# Nanobody design review: a DUF1638 domain-containing protein

The target is a DUF1638 domain-containing protein from Spirochaetota.

Target sequence: MSIKIISCSIFKNEIRKLIETGELSYQVDFIDSMLHIYPEKLQIVLENYVNRNKHDTIVITYGDCYPYMLDLENQHNIARTPGINCCEIILGHTLYSQLRKEGAFFMMPEWTTRWKEVFKSHLGLTQENAGYLMKEFHTKLIYLDTGLVDIPYKNLENMSDYVGLPYEILSVSLSNLKDSLQSSIEKVRKI

Starting nanobody, numbered sequentially along the chain: QVQLQESGGGLVQPGGSLRLSCAASGSIDSISVMGWYRQVPGKERELVATITNSGNIVFADSARGRFTISRGNAKNTVYLQMNNLKPEDTAVYYCWSLDLRDHTISTWGQGTQVTVSS

This is the structural model for those sequences.
């Protein structure tokens, strides 16, 4: 019986860094972060993965971003990282909640390089509604700099212009992501 | 997570009217915005109208003046009243919801066909 991790690709660089440093030593497979706009395809991919690995313990590195996630994570050999979304997973509950109250809209590095796909295709923001909708709920964009790639200033400026919000850069360690993975592994080992 | 169920599409003559309905279920407290988009085959999906929890409405120019958008009393239903329909309004109409607070995620319905035949 082995432990296997299936993760949203939004964490690909960060998880690979944890493996490189020896802080994580399990097999990790990644699913494209944009797949959750196709929930039936995501369901098929996740269910196939679980079925192929039914004799293993599986840790799912996802927020609550897929309609049937609760059904999947209720299986005895499966745990999911705590957190409502990828940003809470990496920031931790306390800091996430504080910055959200300040009006932050968070961006991970991977989604920032794909910002047009995220804002337009995934979220449905258009030239007509983007600024209006984003400003109703947010005061700023926050880029989560994990230190693994150069800060994409041009993309951040374009995103800021598209939604009419200023951006900030926040340095983020990998400790919360690591702790979430370790606690999920420990949880399934006790079953 | 949110699920969306659309109804009200169909075939109508030019100048006619249709009312589309969309009901949300699941984690409905997370919904920040609901609305309607439409897609003609081979073209990009385009905005029709959106409405926020506070009642703020945005229309695409093509819909302004002919369409209205409203929410039901329970805040989990959105309606699109389409009047004076034209052949160029023929499309698949998708209900859409957006969580801009907790999940930063959109949900799309399966779509309902609206056909305005000449």
């Amino acid at each position: 019986m082995s432990i296997k991790i299936i993760s949203c690709s939004i964490f690909k660089n960060e998880i690979r860094k944890l493996i490189e440093t020896g802080e994580l030593s399990y097999q990790v497979d990644f699913i494209d972060s944009m797949l959750h706009i196709y929930p039936e395809k995501l369901q098929i991919v996740l269910e196939n993965y679980v079925n192929r690995n039914k004799h293993d313990t599986i840790v799912i590195t996802y927020g609550d971003c897929y309609p049937y996630m609760l059904d999947l994570e209720n299986q005895h050999n499966i745990a999911r990282t705590p957190g409502i979304n990828c940003c809470e997973i990496i920031l931790g509950h306390t800091l996430y909640s504080q910055l959200r109250k300040e009006g932050a809209f968070f961006m991970m590095p991977e989604w920032t390089t794909r910002w047009k796909e995220v804002f337009k295709s995934h979220l449905g923001l258009t030239q007509e509604n983007a600024g209006y909708l984003m400003k109703e709920f947010h005061t700023k964009l926050i880029y989560l700099d994990t230190g693994l790639v150069d800060i994409p200033y041009k993309n951040l400026e374009n995103m800021s212009d598209y939604v009419g919000l200023p951006y900030e850069i926040l340095s983020v360690s990998l400790s919360n992501l690591k702790d979430s993975l370790q606690s999920s592994i420990e949880k399934v080992r006790k079953i | 997570q949110v699920q969306l169920q659309e109804s009200g599409g169909g075939l109508v003559q030019p100048g006619g009217s249709l009312r589309l309905s969309c009901a949300a279920s699941g984690s409905i407290d997370s919904i920040s915005v609901m609305g309607w988009y439409r897609q003609v085959p081979g073209k990009e999906r385009e905005l029709v109208a959106t409405i926020t929890n506070s009642g703020n409405i945005v229309f695409a120019d093509s819909a302004r003046g002919r369409f209205t958008i409203s929410r039901g009393n329970a805040k989990n239903t959105v309606y699109l009243q389409m009047n004076n329909l034209k052949p160029e309004d023929t499309a698949v109409y998708y209900c859409w919801s957006l969580d801009l607070r907790d999940h930063t995620i959109s949900t799309w319905g399966q779509g309902t066909q609206v056909t305005v035949s000449s």

All structures and binding effects here are computed predictions, however plausible they look, and none is measured.

## The CDR3 stretch beside target His122 and Leu123

Round 1 makes the binder replacement Ser106Asp. The serine hydrogen-bonds to the backbone of target His122 and rests against Leu123. The predicted affinity conferred by Ser106Asp trails far behind that of the running best, the starting design. The complex cannot be modelled reliably, so the new contacts are unknown. A carboxylate may be poorly suited to a spot between a backbone carbonyl and a leucine.

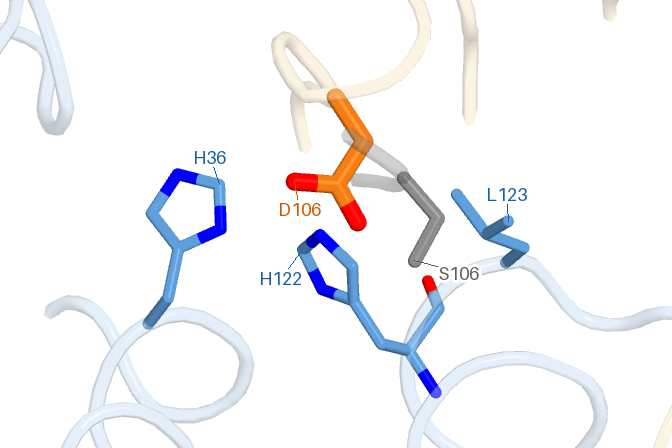
Ser106Asp near target His36, His122 and Leu123, with the old side chain gray, the new one orange and target residues blue. Here and below, any dashes link polar atoms that lie close in one sampled model; some don't hold up in repeat predictions, and the text doesn't count them.

Round 2 tries Thr104Ser, where the threonine touches target Phe105 and Leu123. Once this replacement is made, the predicted interaction is preserved, and the running best stands. Serine keeps Phe105, loses Leu123 and forms a backbone hydrogen bond to His122, while binder Trp108 leaves target Gly124. The threonine's methyl group appears dispensable.

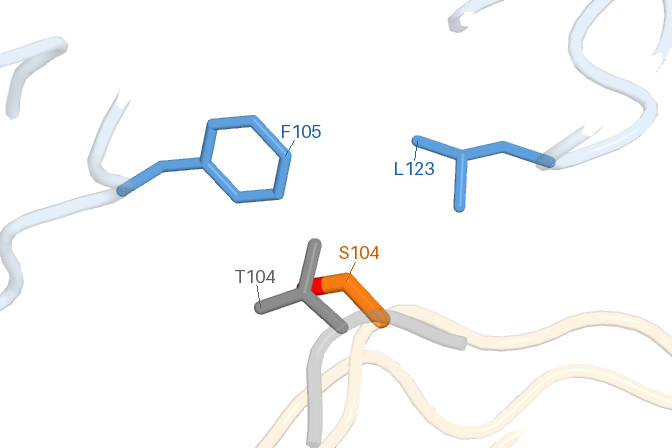
Thr104Ser beside target Phe105 and Leu123.

Round 3, Ser106Gly, removes the side chain that meets target His122 and Leu123. Modelled binding resembles that of the running best, which is retained. Glycine bonds to His122 backbone to backbone, and binder Ile105 and Gln1 gain contacts with target His122 and Asp64, respectively. The serine hydroxyl therefore seems optional, suggesting that aspartate's penalty comes from added charge or bulk.

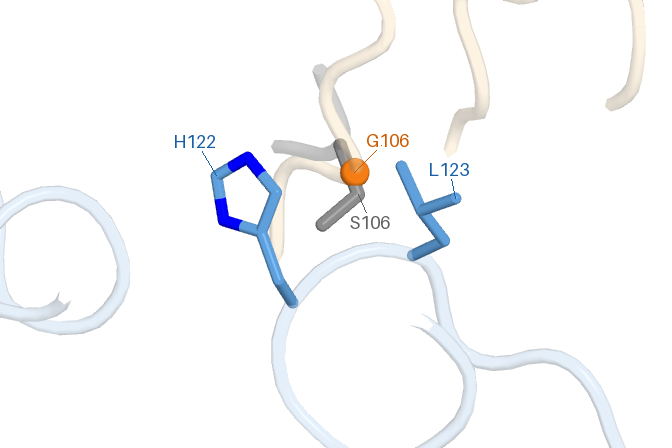
Ser106Gly beside target His122 and Leu123.

## CDR2, CDR1 and the target helix bearing Tyr132

Round 4 tests Val58Thr, at a valine lying against target Glu128, Asn129 and Tyr132. The replacement seems neutral for predicted binding and is not kept. Threonine only grazes Tyr132, so the valine's broader contact probably contributes little on balance.

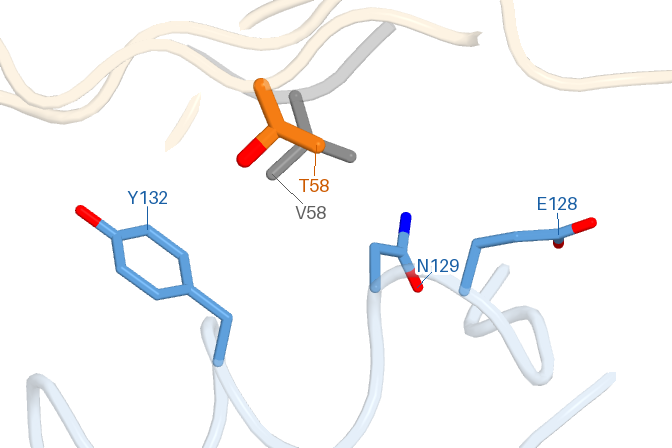
Val58Thr with target Glu128, Asn129 and Tyr132.

In round 5, Asn56Ile replaces an asparagine that touches target Tyr132 and hydrogen-bonds to Glu136. The binder is expected to bind about as well as before, so asparagine stays. Isoleucine keeps the Tyr132 contact but cannot make the side-chain hydrogen bond. Binder Ser54 adds a backbone bond to Glu136, which may compensate.

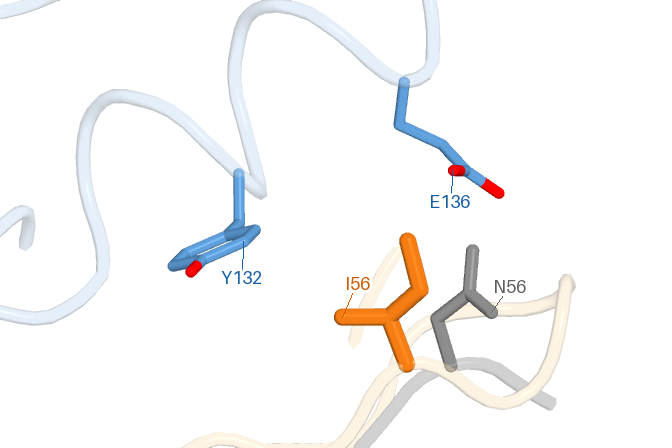
Asn56Ile with target Tyr132 and Glu136.

Round 6 makes Ser32Ala in CDR1, where the serine sits against target Phe137. The predicted affinity falls below that of the running best, and the replacement is dropped. No trustworthy arrangement of the complex emerges to explain this. The hydroxyl might help hold the loop in shape.

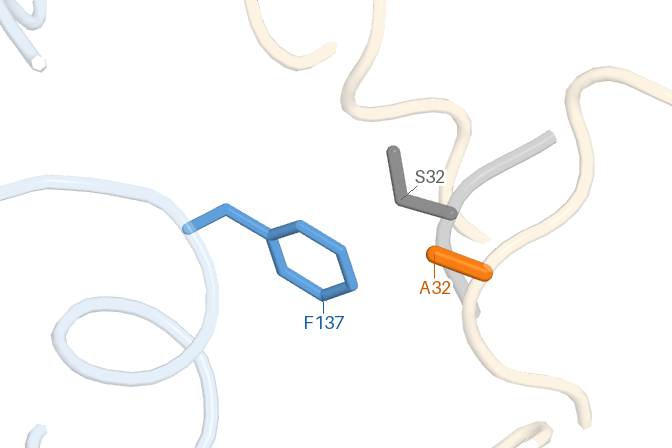
Ser32Ala beside target Phe137.

Round 7 brings Val58Asn, again at the valine touching target Glu128, Asn129 and Tyr132. With this replacement the modelled interaction is strengthened, and the variant becomes the running best. Asparagine contacts only Tyr132; elsewhere, binder Ile105 reaches target His122 and binder Trp108 leaves Gly124. A polar group that stays against the tyrosine may suit this spot, whereas threonine hardly reaches it, but the contacts do not fully explain the gain.

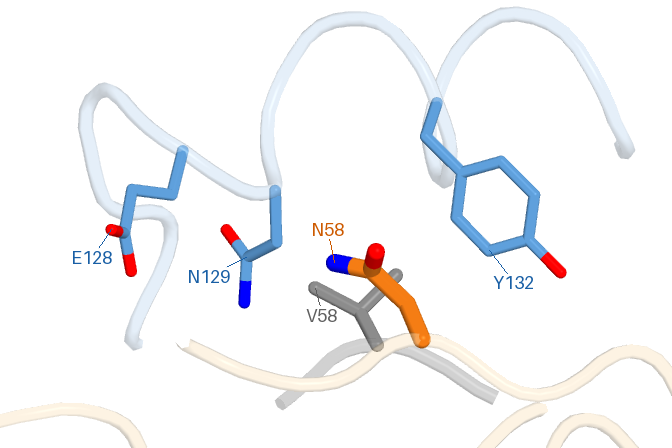
Val58Asn with target Glu128, Asn129 and Tyr132.

## The CDR3 turn near target Arg100 and Phe105

Round 8 tests Arg101Gly. In the running best, this binder arginine hydrogen-bonds through its backbone to target Arg100. Predicted binding by the variant surpasses that of the running best, and glycine is carried forward. The backbone bond survives. Binder Asp102 now lies against target Tyr96 and binder Gln1 against Pro39, although binder Leu100 loses target Leu133. Glycine probably helps by removing a positive charge near the target arginine, or by easing the turn.

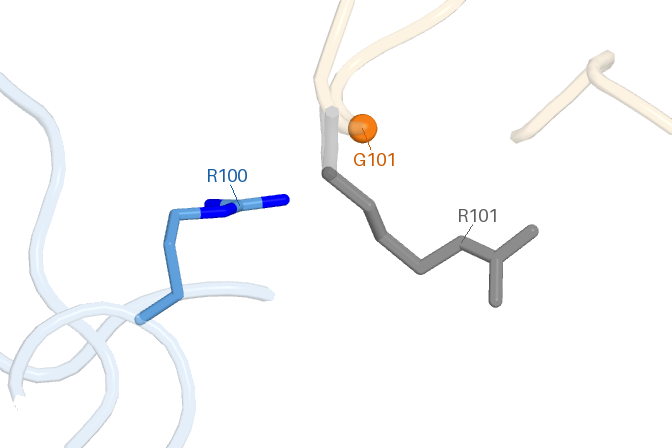
Arg101Gly beside target Arg100.

Round 9 tries Thr104Pro, at the threonine that meets target Phe105 and Leu123. The replacement seems to help predicted binding and joins the running best. Proline keeps Phe105, loses Leu123 and accepts a backbone hydrogen bond from His122. Binder His103 and Ser106 gain bonds to the backbones of target Ile84 and His122, respectively. Serine at position 104 makes the same direct contacts without benefit, so the likelier cause is proline's ring holding the loop in a favorable shape.

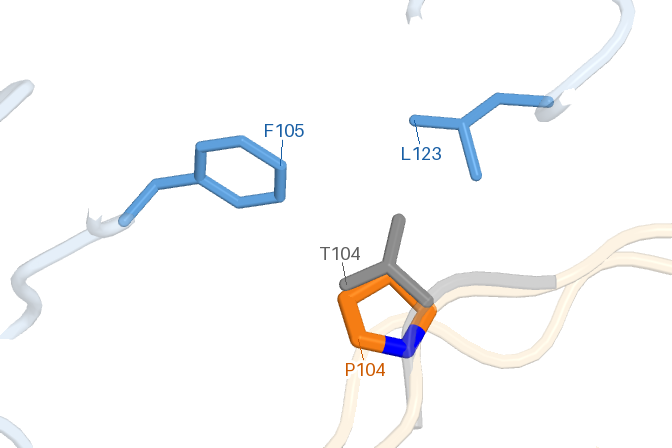
Thr104Pro beside target Phe105 and Leu123.

## CDR1 against target Leu133 and Phe137

Round 10 makes Val33Met, where the valine nestles against target Leu133 and Phe137. The binder is predicted to bind far worse, so valine remains. Methionine touches only Leu133, and binder Asn53 also loses Phe137. The longer side chain probably overfills the space and disturbs the fit around the phenylalanine.

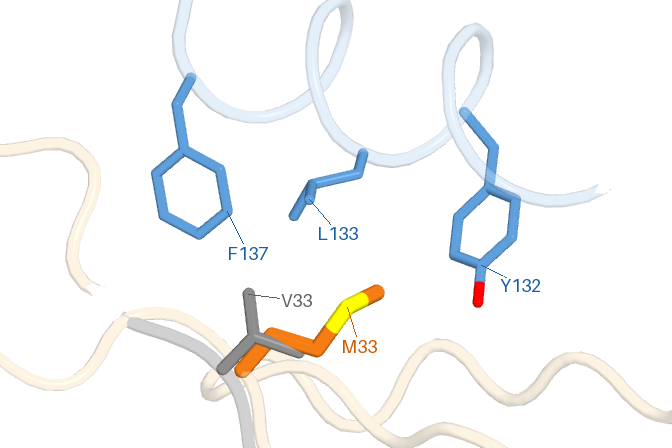
Val33Met with target Tyr132, Leu133 and Phe137.

## CDR3 and the surrounding target loops

In round 11, His103Asn replaces a histidine that touches target Asp64 and Ile84 and hydrogen-bonds to both backbones. The computed affinity roughly equals that of the running best, which stands. Asparagine keeps the Ile84 bond and trades Asp64 for His36, while binder Ile105 reaches target Pro39. Either polar side chain appears able to serve here.

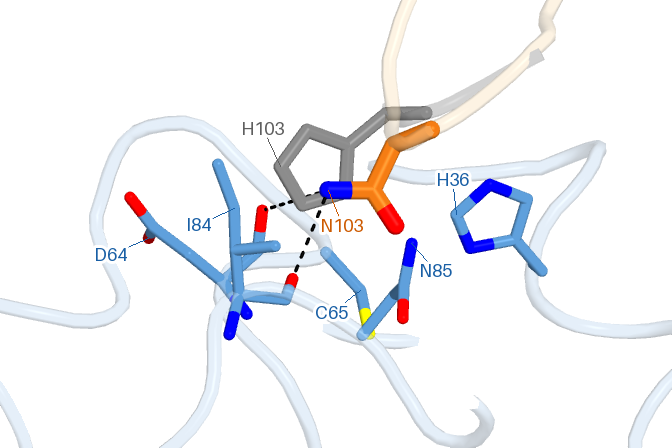
His103Asn with target His36, Asp64 and Ile84.

Round 12 tests Trp96Lys. The tryptophan hydrogen-bonds to the backbone of target Leu123 and lies against Gly124 and Leu133. Once lysine is in place, the predicted interaction is undermined, and tryptophan is retained. Lysine bonds to the backbones of both Leu123 and Gly124 but loses the ring's close packing. That suggests an extra hydrogen bond cannot repay the loss of a broad nonpolar surface.

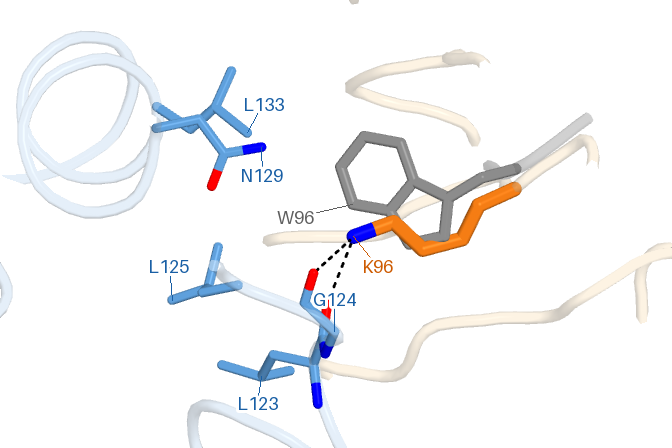
Trp96Lys with target Leu123, Gly124 and Leu133.

Round 13 makes Ile105Ser, at an isoleucine resting on target His122. Modelled binding is much like that of the running best, and the replacement is set aside. Serine just brushes His122 and Leu123, while binder Trp96 gains target Leu125. The isoleucine contact seems peripheral.

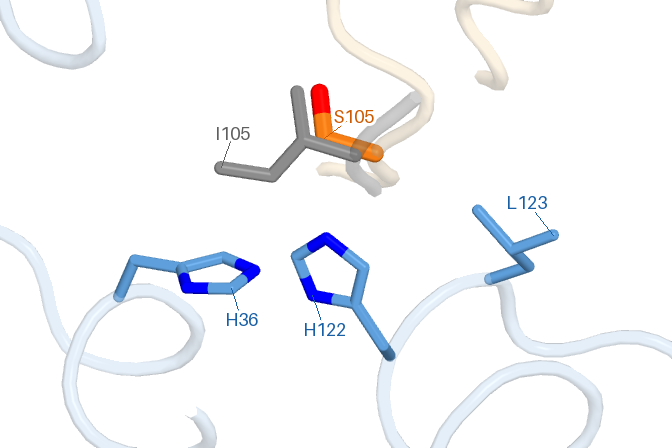
Ile105Ser near target His122 and Leu123.

Round 14 tries Leu100Phe, where the binder leucine meets target Met134, Phe137 and His138. This looks neutral for predicted binding, so leucine stays. Phenylalanine meets the same residues, suggesting that the patch has room for a ring but gains nothing from it.

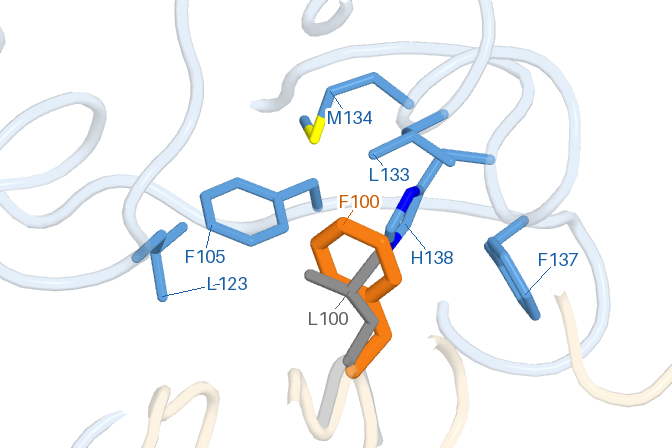
Leu100Phe with target Met134, Phe137 and His138.

## CDR2 along target residues 129 to 137

Round 15 tests Thr50Ile, at a threonine only lightly in contact with target Asn129, Tyr132 and Leu133. The binder is expected to bind far worse, and threonine is kept. Isoleucine presses against Tyr132 and Leu133, but binder Leu47 loses target Asn129, binder Asn53 loses Phe137, and binder Trp96 loses its bond to Leu123. The added bulk probably wedges the surfaces apart, so tighter local contact costs contacts elsewhere.

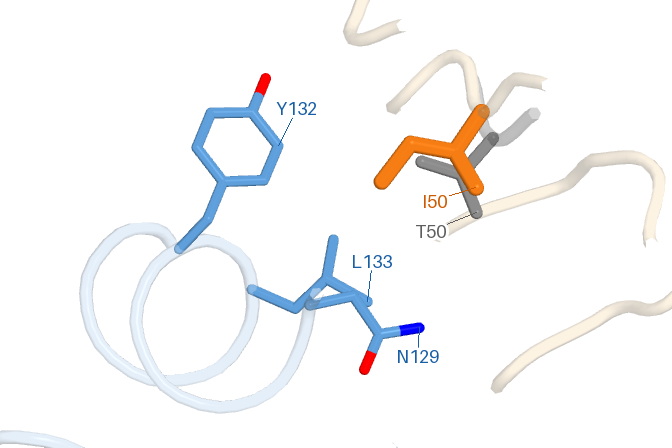
Thr50Ile with target Asn129, Tyr132 and Leu133.

Round 16 makes Ser54Arg, replacing a serine that hydrogen-bonds to target Glu136. The predicted affinity is on a par with that of the running best, which is unchanged. Arginine lies along Glu136 and Phe137 and bonds to the glutamate's backbone. It forms no salt bridge, which may be why the opposite charge brings no gain.

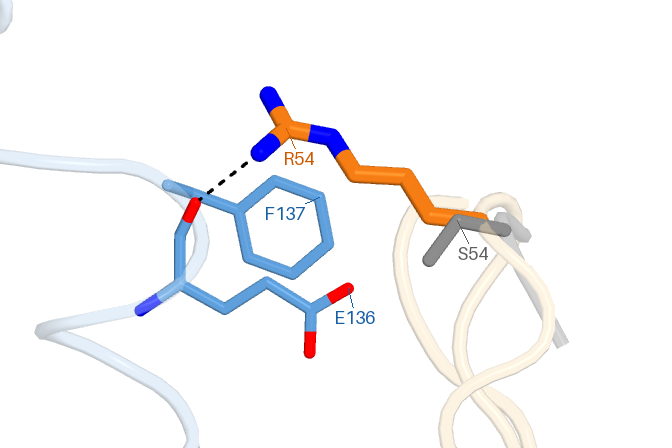
Ser54Arg with target Glu136 and Phe137.

## The resulting interface

The best design overall carries Val58Asn, Arg101Gly and Thr104Pro. It is predicted to bind far better than the starting nanobody, and its interface is modelled with confidence.

Final sequence: QVQLQESGGGLVQPGGSLRLSCAASGSIDSISVMGWYRQVPGKERELVATITNSGNINFADSARGRFTISRGNAKNTVYLQMNNLKPEDTAVYYCWSLDLGDHPISTWGQGTQVTVSS

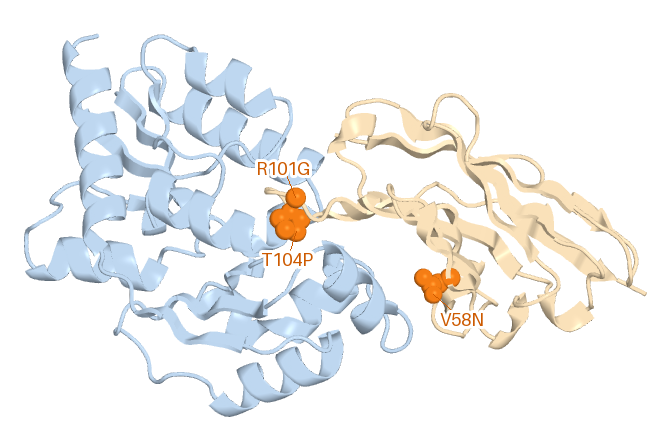
The whole final complex, with the target pale blue, the binder pale orange and side chains that differ from the start as orange spheres.

## What the target wants from a binder

The predictions favor a close fit around target Leu133 and Phe137. Binder position 33 prefers compact valine to methionine, and position 50 prefers threonine to isoleucine, so extra bulk is best avoided at both. Position 32 favors serine over alanine. Position 96 favors tryptophan, which combines nonpolar contact with a backbone hydrogen bond, over charged lysine. Either leucine or phenylalanine can cover the patch at position 100.

In CDR3, the models favor glycine over arginine at 101, next to target Arg100, and proline at 104, against target Phe105. Position 106 accepts serine or glycine beside target His122, but aspartate should be avoided. In CDR2, asparagine is the preferred residue at 58, against target Tyr132. Positions 54, 56, 103 and 105 each tolerate the alternative tried.

Other modelled contacts go untested and are sensible to preserve. Binder Asp102 forms a salt bridge with target Arg100, binder Thr52 hydrogen-bonds to target Glu136, and framework Tyr37 bonds to target Gly124 and Asn129. Overall, the predictions reward small changes in polarity and loop shape more than larger side chains.